# Designing a minibinder against tick glutathione S-transferase

The target is glutathione S-transferase from Ixodidae.

Target sequence: MALKIVMLLLSFRQINPFQKVPTINDSGFILYESVAIAYYLVNKYAPNSELYPKELKKRALVDQALSVVSTHIQPRFSAFSIPSFRTNKKPSAESRKEFEEGVLKAFNHVISDNSTFAVGEEVTLADIRLISLLACVVPLPDLFDPSKYPKVAAYYKRVSAKLPYFEELLRPHIDARNKFWASLE

Starting binder: MDKVQLLLPKDEEQKELAEKVLKSIEDIFDSGSSDYDTLAKYFGDDDSIINLFEYLKVVKILKNI

Co-folded model of the target and the binder:
Amino acid sequence: MALKIVMLLLSFRQINPFQKVPTINDSGFILYESVAIAYYLVNKYAPNSELYPKELKKRALVDQALSVVSTHIQPRFSAFSIPSFRTNKKPSAESRKEFEEGVLKAFNHVISDNSTFAVGEEVTLADIRLISLLACVVPLPDLFDPSKYPKVAAYYKRVSAKLPYFEELLRPHIDARNKFWASLE
Amino acid sequence: MDKVQLLLPKDEEQKELAEKVLKSIEDIFDSGSSDYDTLAKYFGDDDSIINLFEYLKVVKILKNI
């Protein structure tokens, strides 16, 4: 099965008023927001998967983790990363302190003390969302000290070892991202 | 994933760059090759790139379930 991509000239803003990717079309059904798309795809193609468990309390904890990342963690990472992305300059000392408080400590709170993965003993959409952002942080020595956040470091190692396509899909992106951060003035 | 399409904006003023972006995303998905600089130039924000890679990961995992 191949990835299907369609590029739209003028109509993209009409389809997604926030002008963000990812946005999908499923035979006329338009959907945007990466978390909503993930819910949709799992329910459509793997409805009995532990990626999105059907048991009420487990599902609620998955939803909570996804919401915390989307509303609290990623916006603070973006506030930290976007200035460097746009200016090619190293983050300020003040920005690094805000990153520590709003991103690193937040990961440390969200990652469970009592289970192998974010919610229980199986990988879920919560782990996929967490690892997607952690891959932008944990492999970067300038941003992350594993001795200061050993729980986060251990979690990253467990999830990255479990995901079947981590090296194939994310390793080149991680390597390119490391090169970018090393290039900042 | 039968007919689910990823929709991307096409910037007519940057047609050559848009074609490189399309190829880069296909190469990432098919072979793990990366052209992060091309994606960064076209999308202009880190959130789009992070969320795009999350989408590609979900699709790849579901393809192999």

All structures and outcomes here come from computational predictions, not measurements.

## Round 1: K57Q

The K57Q variant is predicted to bind more tightly than the starting design and becomes the baseline, the best design so far. In the binder's third helix, Gln57 keeps the lysine's hydrogen bond to target Ser132 and its contacts with Ile128, Leu169 and Leu170, while releasing Ile131. A neutral amide probably costs less to bury among these hydrophobic residues than a charge.

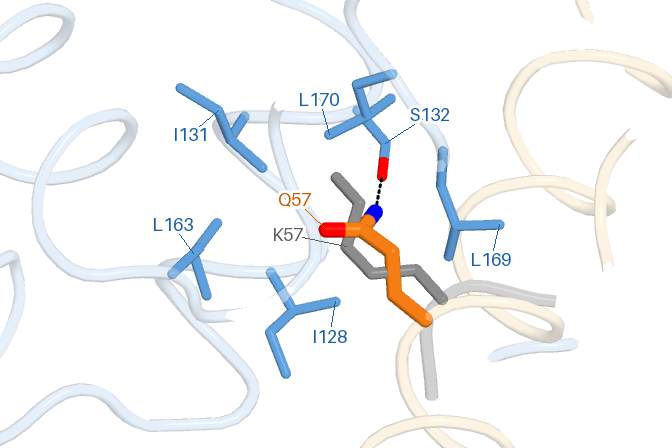
K57Q near target Ile128, Ser132, Leu169 and Leu170, with the old side chain gray, the new one orange and target residues blue. The close-ups each come from a single predicted structure, whose polar contacts are dashed; the text goes by what most predictions agree on, which may be fewer bonds.

## Round 2: L7F, F29V, K60N

Following these substitutions, predicted binding is far weaker, so the baseline stays. Leu7, in the binder's strand, touches a broad target patch and pairs backbones with target Thr23. Phe7 loses that pairing and much of the patch. Val29 no longer reaches target Leu3, and Asn60 gives up a salt bridge to target Glu168. Any of these could contribute.

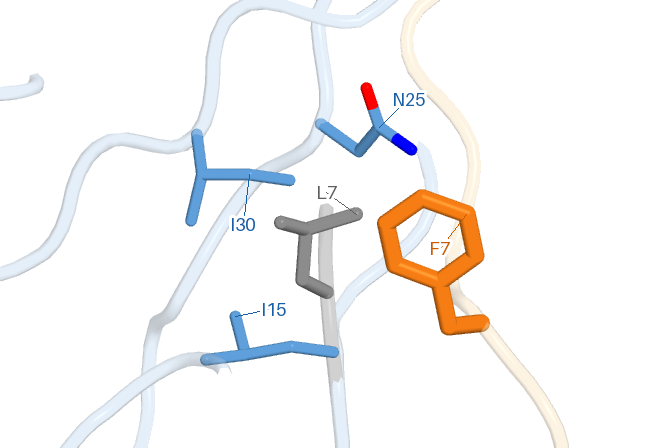
L7F near target Ile15, Asn25 and Ile30, with the old binder overlaid on the new pose.

## Round 3: K10F

In our computational screen, K10F weakens binding and is dropped. Just past the binder's strand, Phe10 retains the lysine's contacts with target Met7 and Leu9 and adds packing against Leu8. Local contacts therefore do not explain the result, though distant ones with target Phe85, His173 and Phe180 disappear.

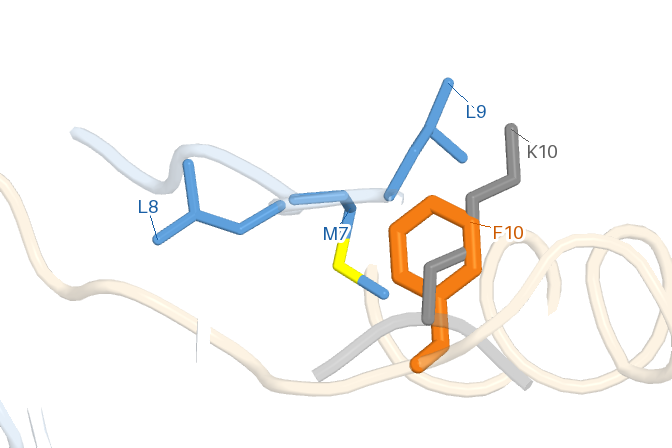
K10F beside target Met7, Leu8 and Leu9.

## Round 4: D45L

The D45L variant is expected to bind less tightly than the baseline and is set aside. This binder loop position trades target Ile82 for Phe85 and a backbone hydrogen bond to Arg177. Binder Tyr36 meanwhile loses Phe85, so leucine may simply displace a useful contact.

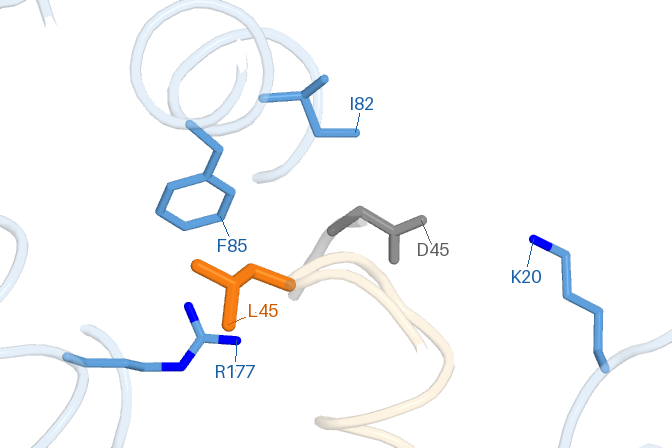
D45L near target Lys20, Ile82, Phe85 and Arg177.

## Round 5: K3E, L8E, L22I

With these substitutions, modelled binding is far weaker, and none is kept. The binder shifts, and all three positions end up without steady target contact. Leu8 had paired with the target backbone and, like binder Leu22, rested against target Ile5 and Met7. A charge in that hydrophobic cluster is a plausible cause, though it is not tested alone.

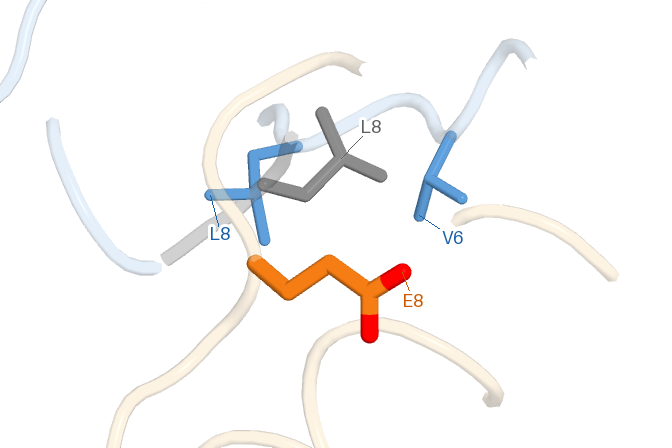
L8E near target Val6 and Leu8, with the old binder overlaid on the new pose.

## Round 6: D46E, Q57K, K63S

Our screen predicts weaker binding for this combination, which is discarded. Binder Glu46 preserves the salt bridge to target Arg177 and adds a hydrogen bond to Ser81. Ser63 still hydrogen-bonds to target Met1 but loses packing there. Q57K reverses round 1, so returning a charge to those hydrophobic surroundings probably explains some of the decline.

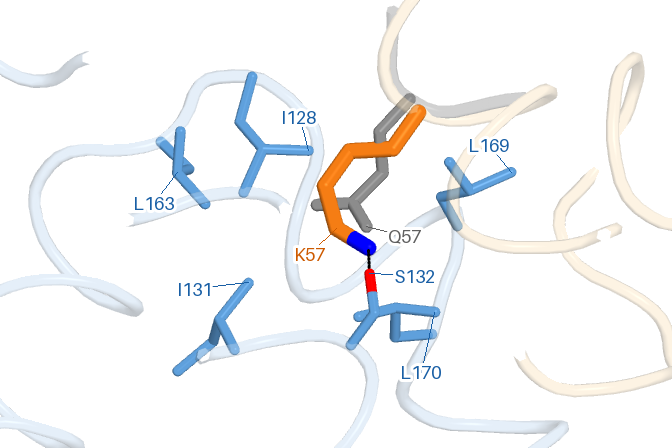
Q57K among target Ile128, Ile131, Ser132, Leu169 and Leu170.

## Round 7: I49N

The I49N variant is predicted to bind less tightly, leaving the baseline in place. Binder Ile49 only grazes target His173, whereas asparagine sits against it, so direct contact offers no explanation. Asparagine is a poor helix former and may unsettle the binder's third helix.

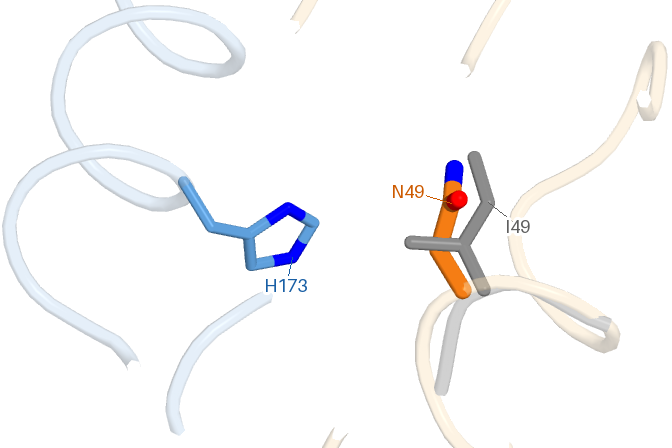
I49N beside target His173.

## Round 8: V58L

Following V58L, predicted binding is about as strong as before, and the baseline keeps valine. Binder Leu58 still meets target Ala38 and Leu41 but exchanges Ile128 for Leu125. This hydrophobic site seems to accommodate either side chain.

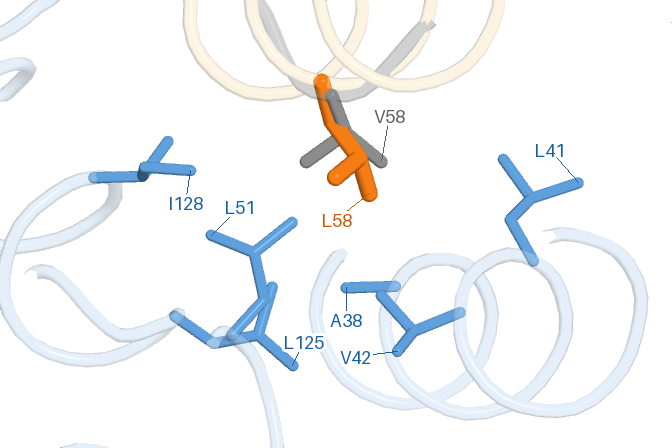
V58L among target Ala38, Leu41, Leu125 and Ile128.

## Round 9: L7V, K10F, G32L

In our computational screen, these substitutions weaken binding greatly and are dropped. Binder Val7 keeps the backbone pairing with target Thr23 but loses Val6, Leu8, Phe12 and Ile15, suggesting it is too short. Phe10, already unfavorable alone, retains only target Leu9. Leu32 loses glycine's faint contact with target Glu168 and Pro172. The individual contributions cannot be separated.

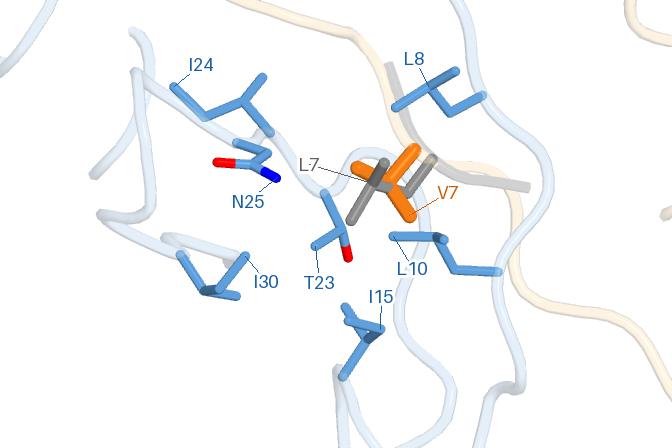
L7V near target Leu8, Ile15, Thr23, Ile24 and Asn25.

## Round 10: K63A

The K63A variant is expected to bind about as tightly as the baseline and is not adopted. Near the binder's C-terminus, Lys63 lies against target Met1 and hydrogen-bonds to its backbone, while alanine merely brushes it. This contact between chain ends apparently contributes little.

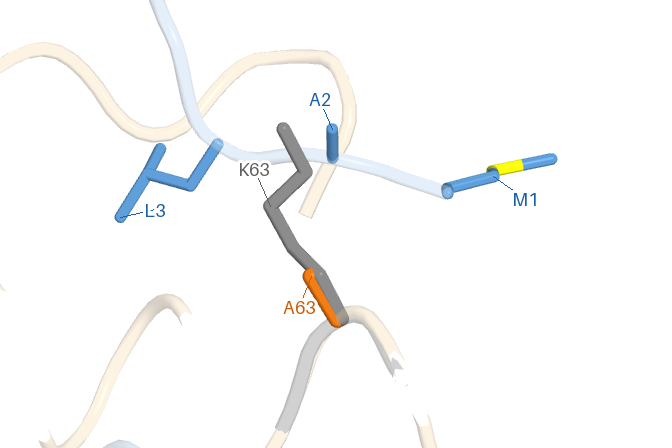
K63A near target Met1, Ala2 and Leu3.

## Round 11: Y55M

After Y55M, modelled binding is weaker, so tyrosine stays. From the binder's third helix, Tyr55 spans target Pro22, Ile24, Ile37 and Leu41. Methionine reaches only Pro22 and Ile37, and binder Leu6 loses its backbone pairing with target Lys4. The broad ring probably fills this space better and may support the neighboring strand.

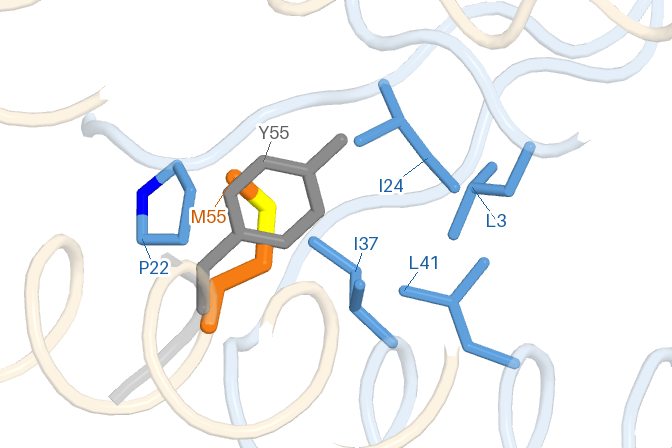
Y55M among target Pro22, Ile24, Ile37 and Leu41.

## Round 12: L22V, K60R, K63V

Our screen predicts that this set weakens binding, and it is not carried forward. Binder Val22 still touches target Ile5 and Met7, and Arg60 preserves the contact with target Tyr165 and the salt bridge to Glu168. Val63 loses target Met1, but that contact looked dispensable in round 10. These contacts leave the cause unclear.

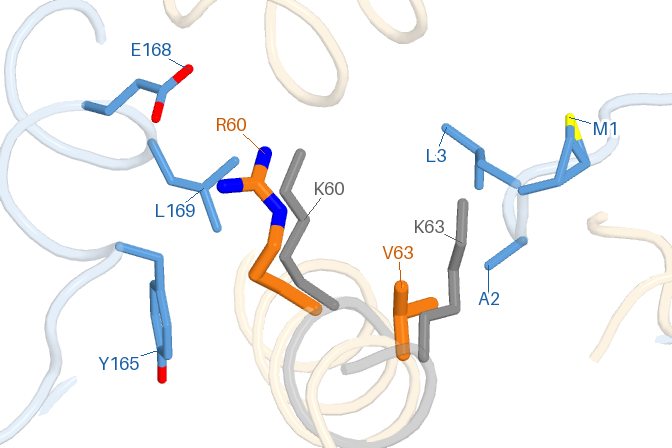
K60R and K63V with target Tyr165, Glu168, Leu169 and Met1.

## Round 13: K10E, E26D, I50V

This variant is predicted to bind far less tightly than the baseline and is discarded. Binder Glu10 loses its backbone bond to target Leu8, and the adjoining strand pairing frays. Asp26 remains peripheral. Val50 keeps target Ser132 and Leu133 but falls short of Phe77 and Cys136. Both strand loosening and poorer hydrophobic filling could matter.

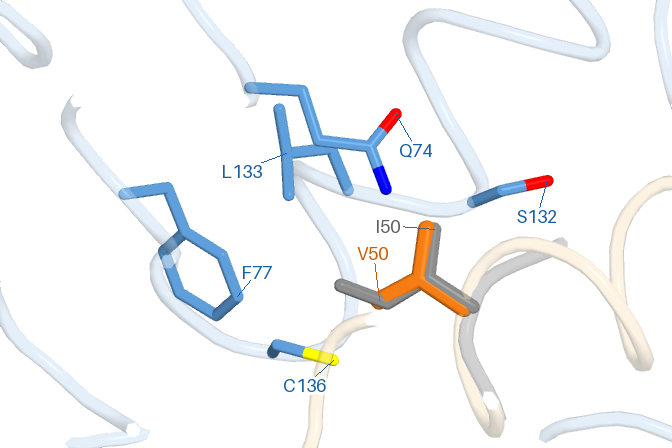
I50V near target Phe77, Ser132, Leu133 and Cys136.

## Round 14: G32N

Following G32N, computed binding is far weaker, and glycine is retained. Gly32, in the loop after the binder's first helix, only skims target Glu168 and Pro172, and asparagine makes no steady contact. Nearby, binder Ser34 loses target His173, and Tyr36 loses Phe85 and Phe180. The loop may need glycine's small size or backbone freedom, which would also fit G32L in round 9.

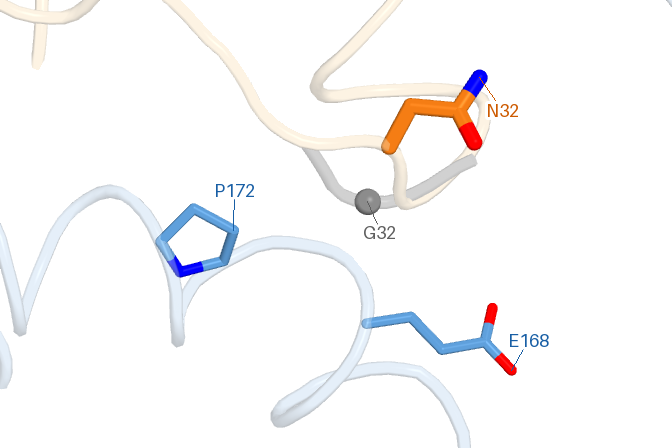
G32N near target Glu168 and Pro172.

## Round 15: Q5V, A18W, I49T

In our computational screen, this combination weakens binding greatly and is set aside. Binder Val5 keeps its backbone pairing with target Asn25 and gains contact with Lys4 and Ile5, but loses glutamine's side-chain hydrogen bond. Trp18 reaches target Met7, and Thr49 meets His173. The contacts do not explain so large a decline, although position 49 again receives a polar, poor helix former.

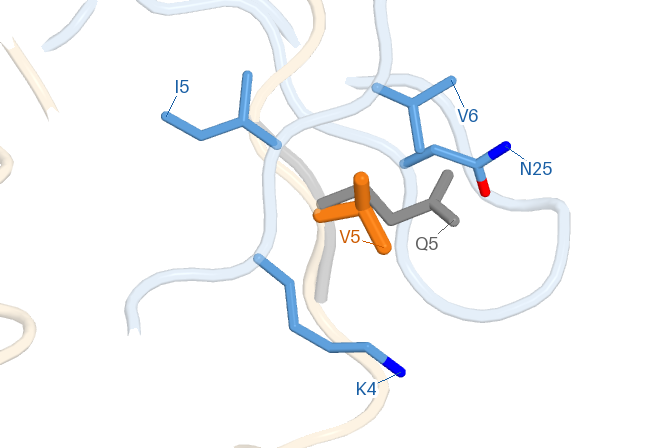
Q5V beside target Lys4, Ile5, Val6 and Asn25.

## Round 16: L7Y, E12K, V58M

This variant is expected to bind far less tightly, so the baseline stands. The binder shifts, and Tyr7 abandons leucine's patch and backbone pairing, touching only target Leu10. Lys12 loses target Leu9, while Met58 keeps target Ala38 and trades Leu41 and Ile128 for Leu125. As in round 2, a ring at position 7 may be too bulky, but neither round isolates it.

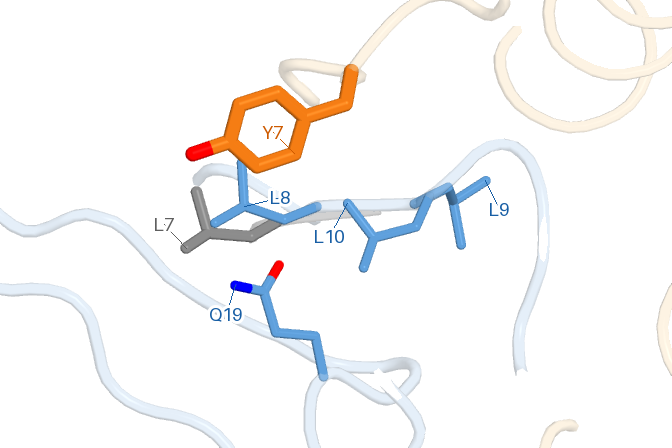
L7Y near target Leu8, Leu9, Leu10 and Gln19, with the old binder overlaid on the new pose.

## Round 17: D37K, S48Q, F53L

Following these substitutions, predicted binding is stronger, and all three join the baseline. Binder Ser48 hardly reaches target Lys20 and Val21, whereas the longer glutamine lies against both and hydrogen-bonds to the Val21 backbone. Leu53 keeps target Leu170 and His173 but releases Leu169. Position 37 stays marginal to target Phe180.

Elsewhere, binder Gly32 gains backbone hydrogen bonds with target Glu168 and His173. The smaller Leu53 may let that loop settle closer, but no single substitution can be credited.

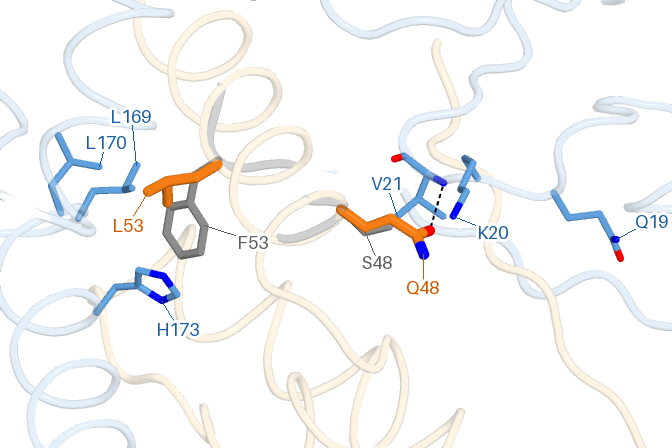
F53L and S48Q with target Leu169, Leu170, His173, Lys20 and Val21.

## Round 18: Y36F

Our screen predicts essentially unchanged binding for Y36F, and the baseline keeps tyrosine. In the binder's second helix, either ring contacts target Phe85, His173, Ala176, Arg177 and Phe180, suggesting that the hydroxyl is dispensable.

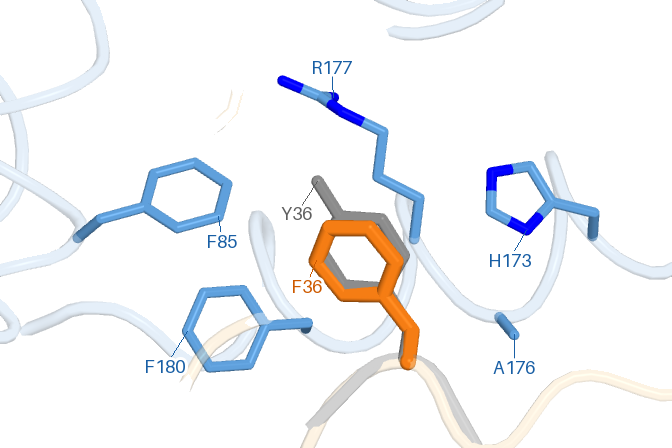
Y36F among target Phe85, His173, Ala176, Arg177 and Phe180.

## The final design

The best design comes from round 17 and carries D37K, S48Q, F53L and K57Q. It is predicted to bind far more strongly than the starting binder, with a confidently modelled interface.

Final sequence: MDKVQLLLPKDEEQKELAEKVLKSIEDIFDSGSSDYKTLAKYFGDDDQIINLLEYLQVVKILKNI

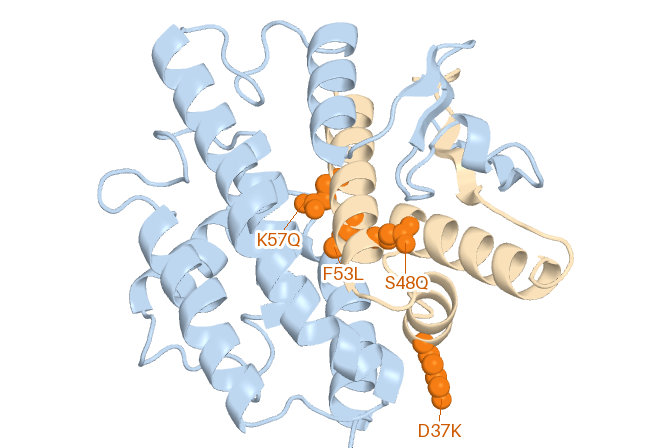
The final complex, with the target pale blue, the binder pale orange and the substituted side chains as orange spheres.

## What this target wants from a binder

The predictions favor a binder strand that pairs with target Lys4 to Leu8 and Thr23 to Asn25. Leucines at binder positions 7 and 8 appear to suit it, although their replacements were tested only in combinations.

Along the binder's third helix, they favor neutral Gln57 beside target Ser132, a broad Tyr55 against target Pro22 and Leu41, and valine or leucine at 58. Ile50 reaching target Phe77 and the polar reach of Gln48, introduced with Leu53 and Lys37, have less direct support. Binder Asp46 and Glu54 form salt bridges with target Arg177 and Arg129, though neither is tested alone. Either aromatic ring tried works at binder position 36, and 63 tolerates alanine.

The predictions argue against replacing binder Gly32, burying a charge at 57, putting polar helix-weakening residues at 49, or swapping Lys10 and Asp45 for bulky hydrophobes. Extra local contact is a poor guide when the strand pairing or the packing around target His173 loosens.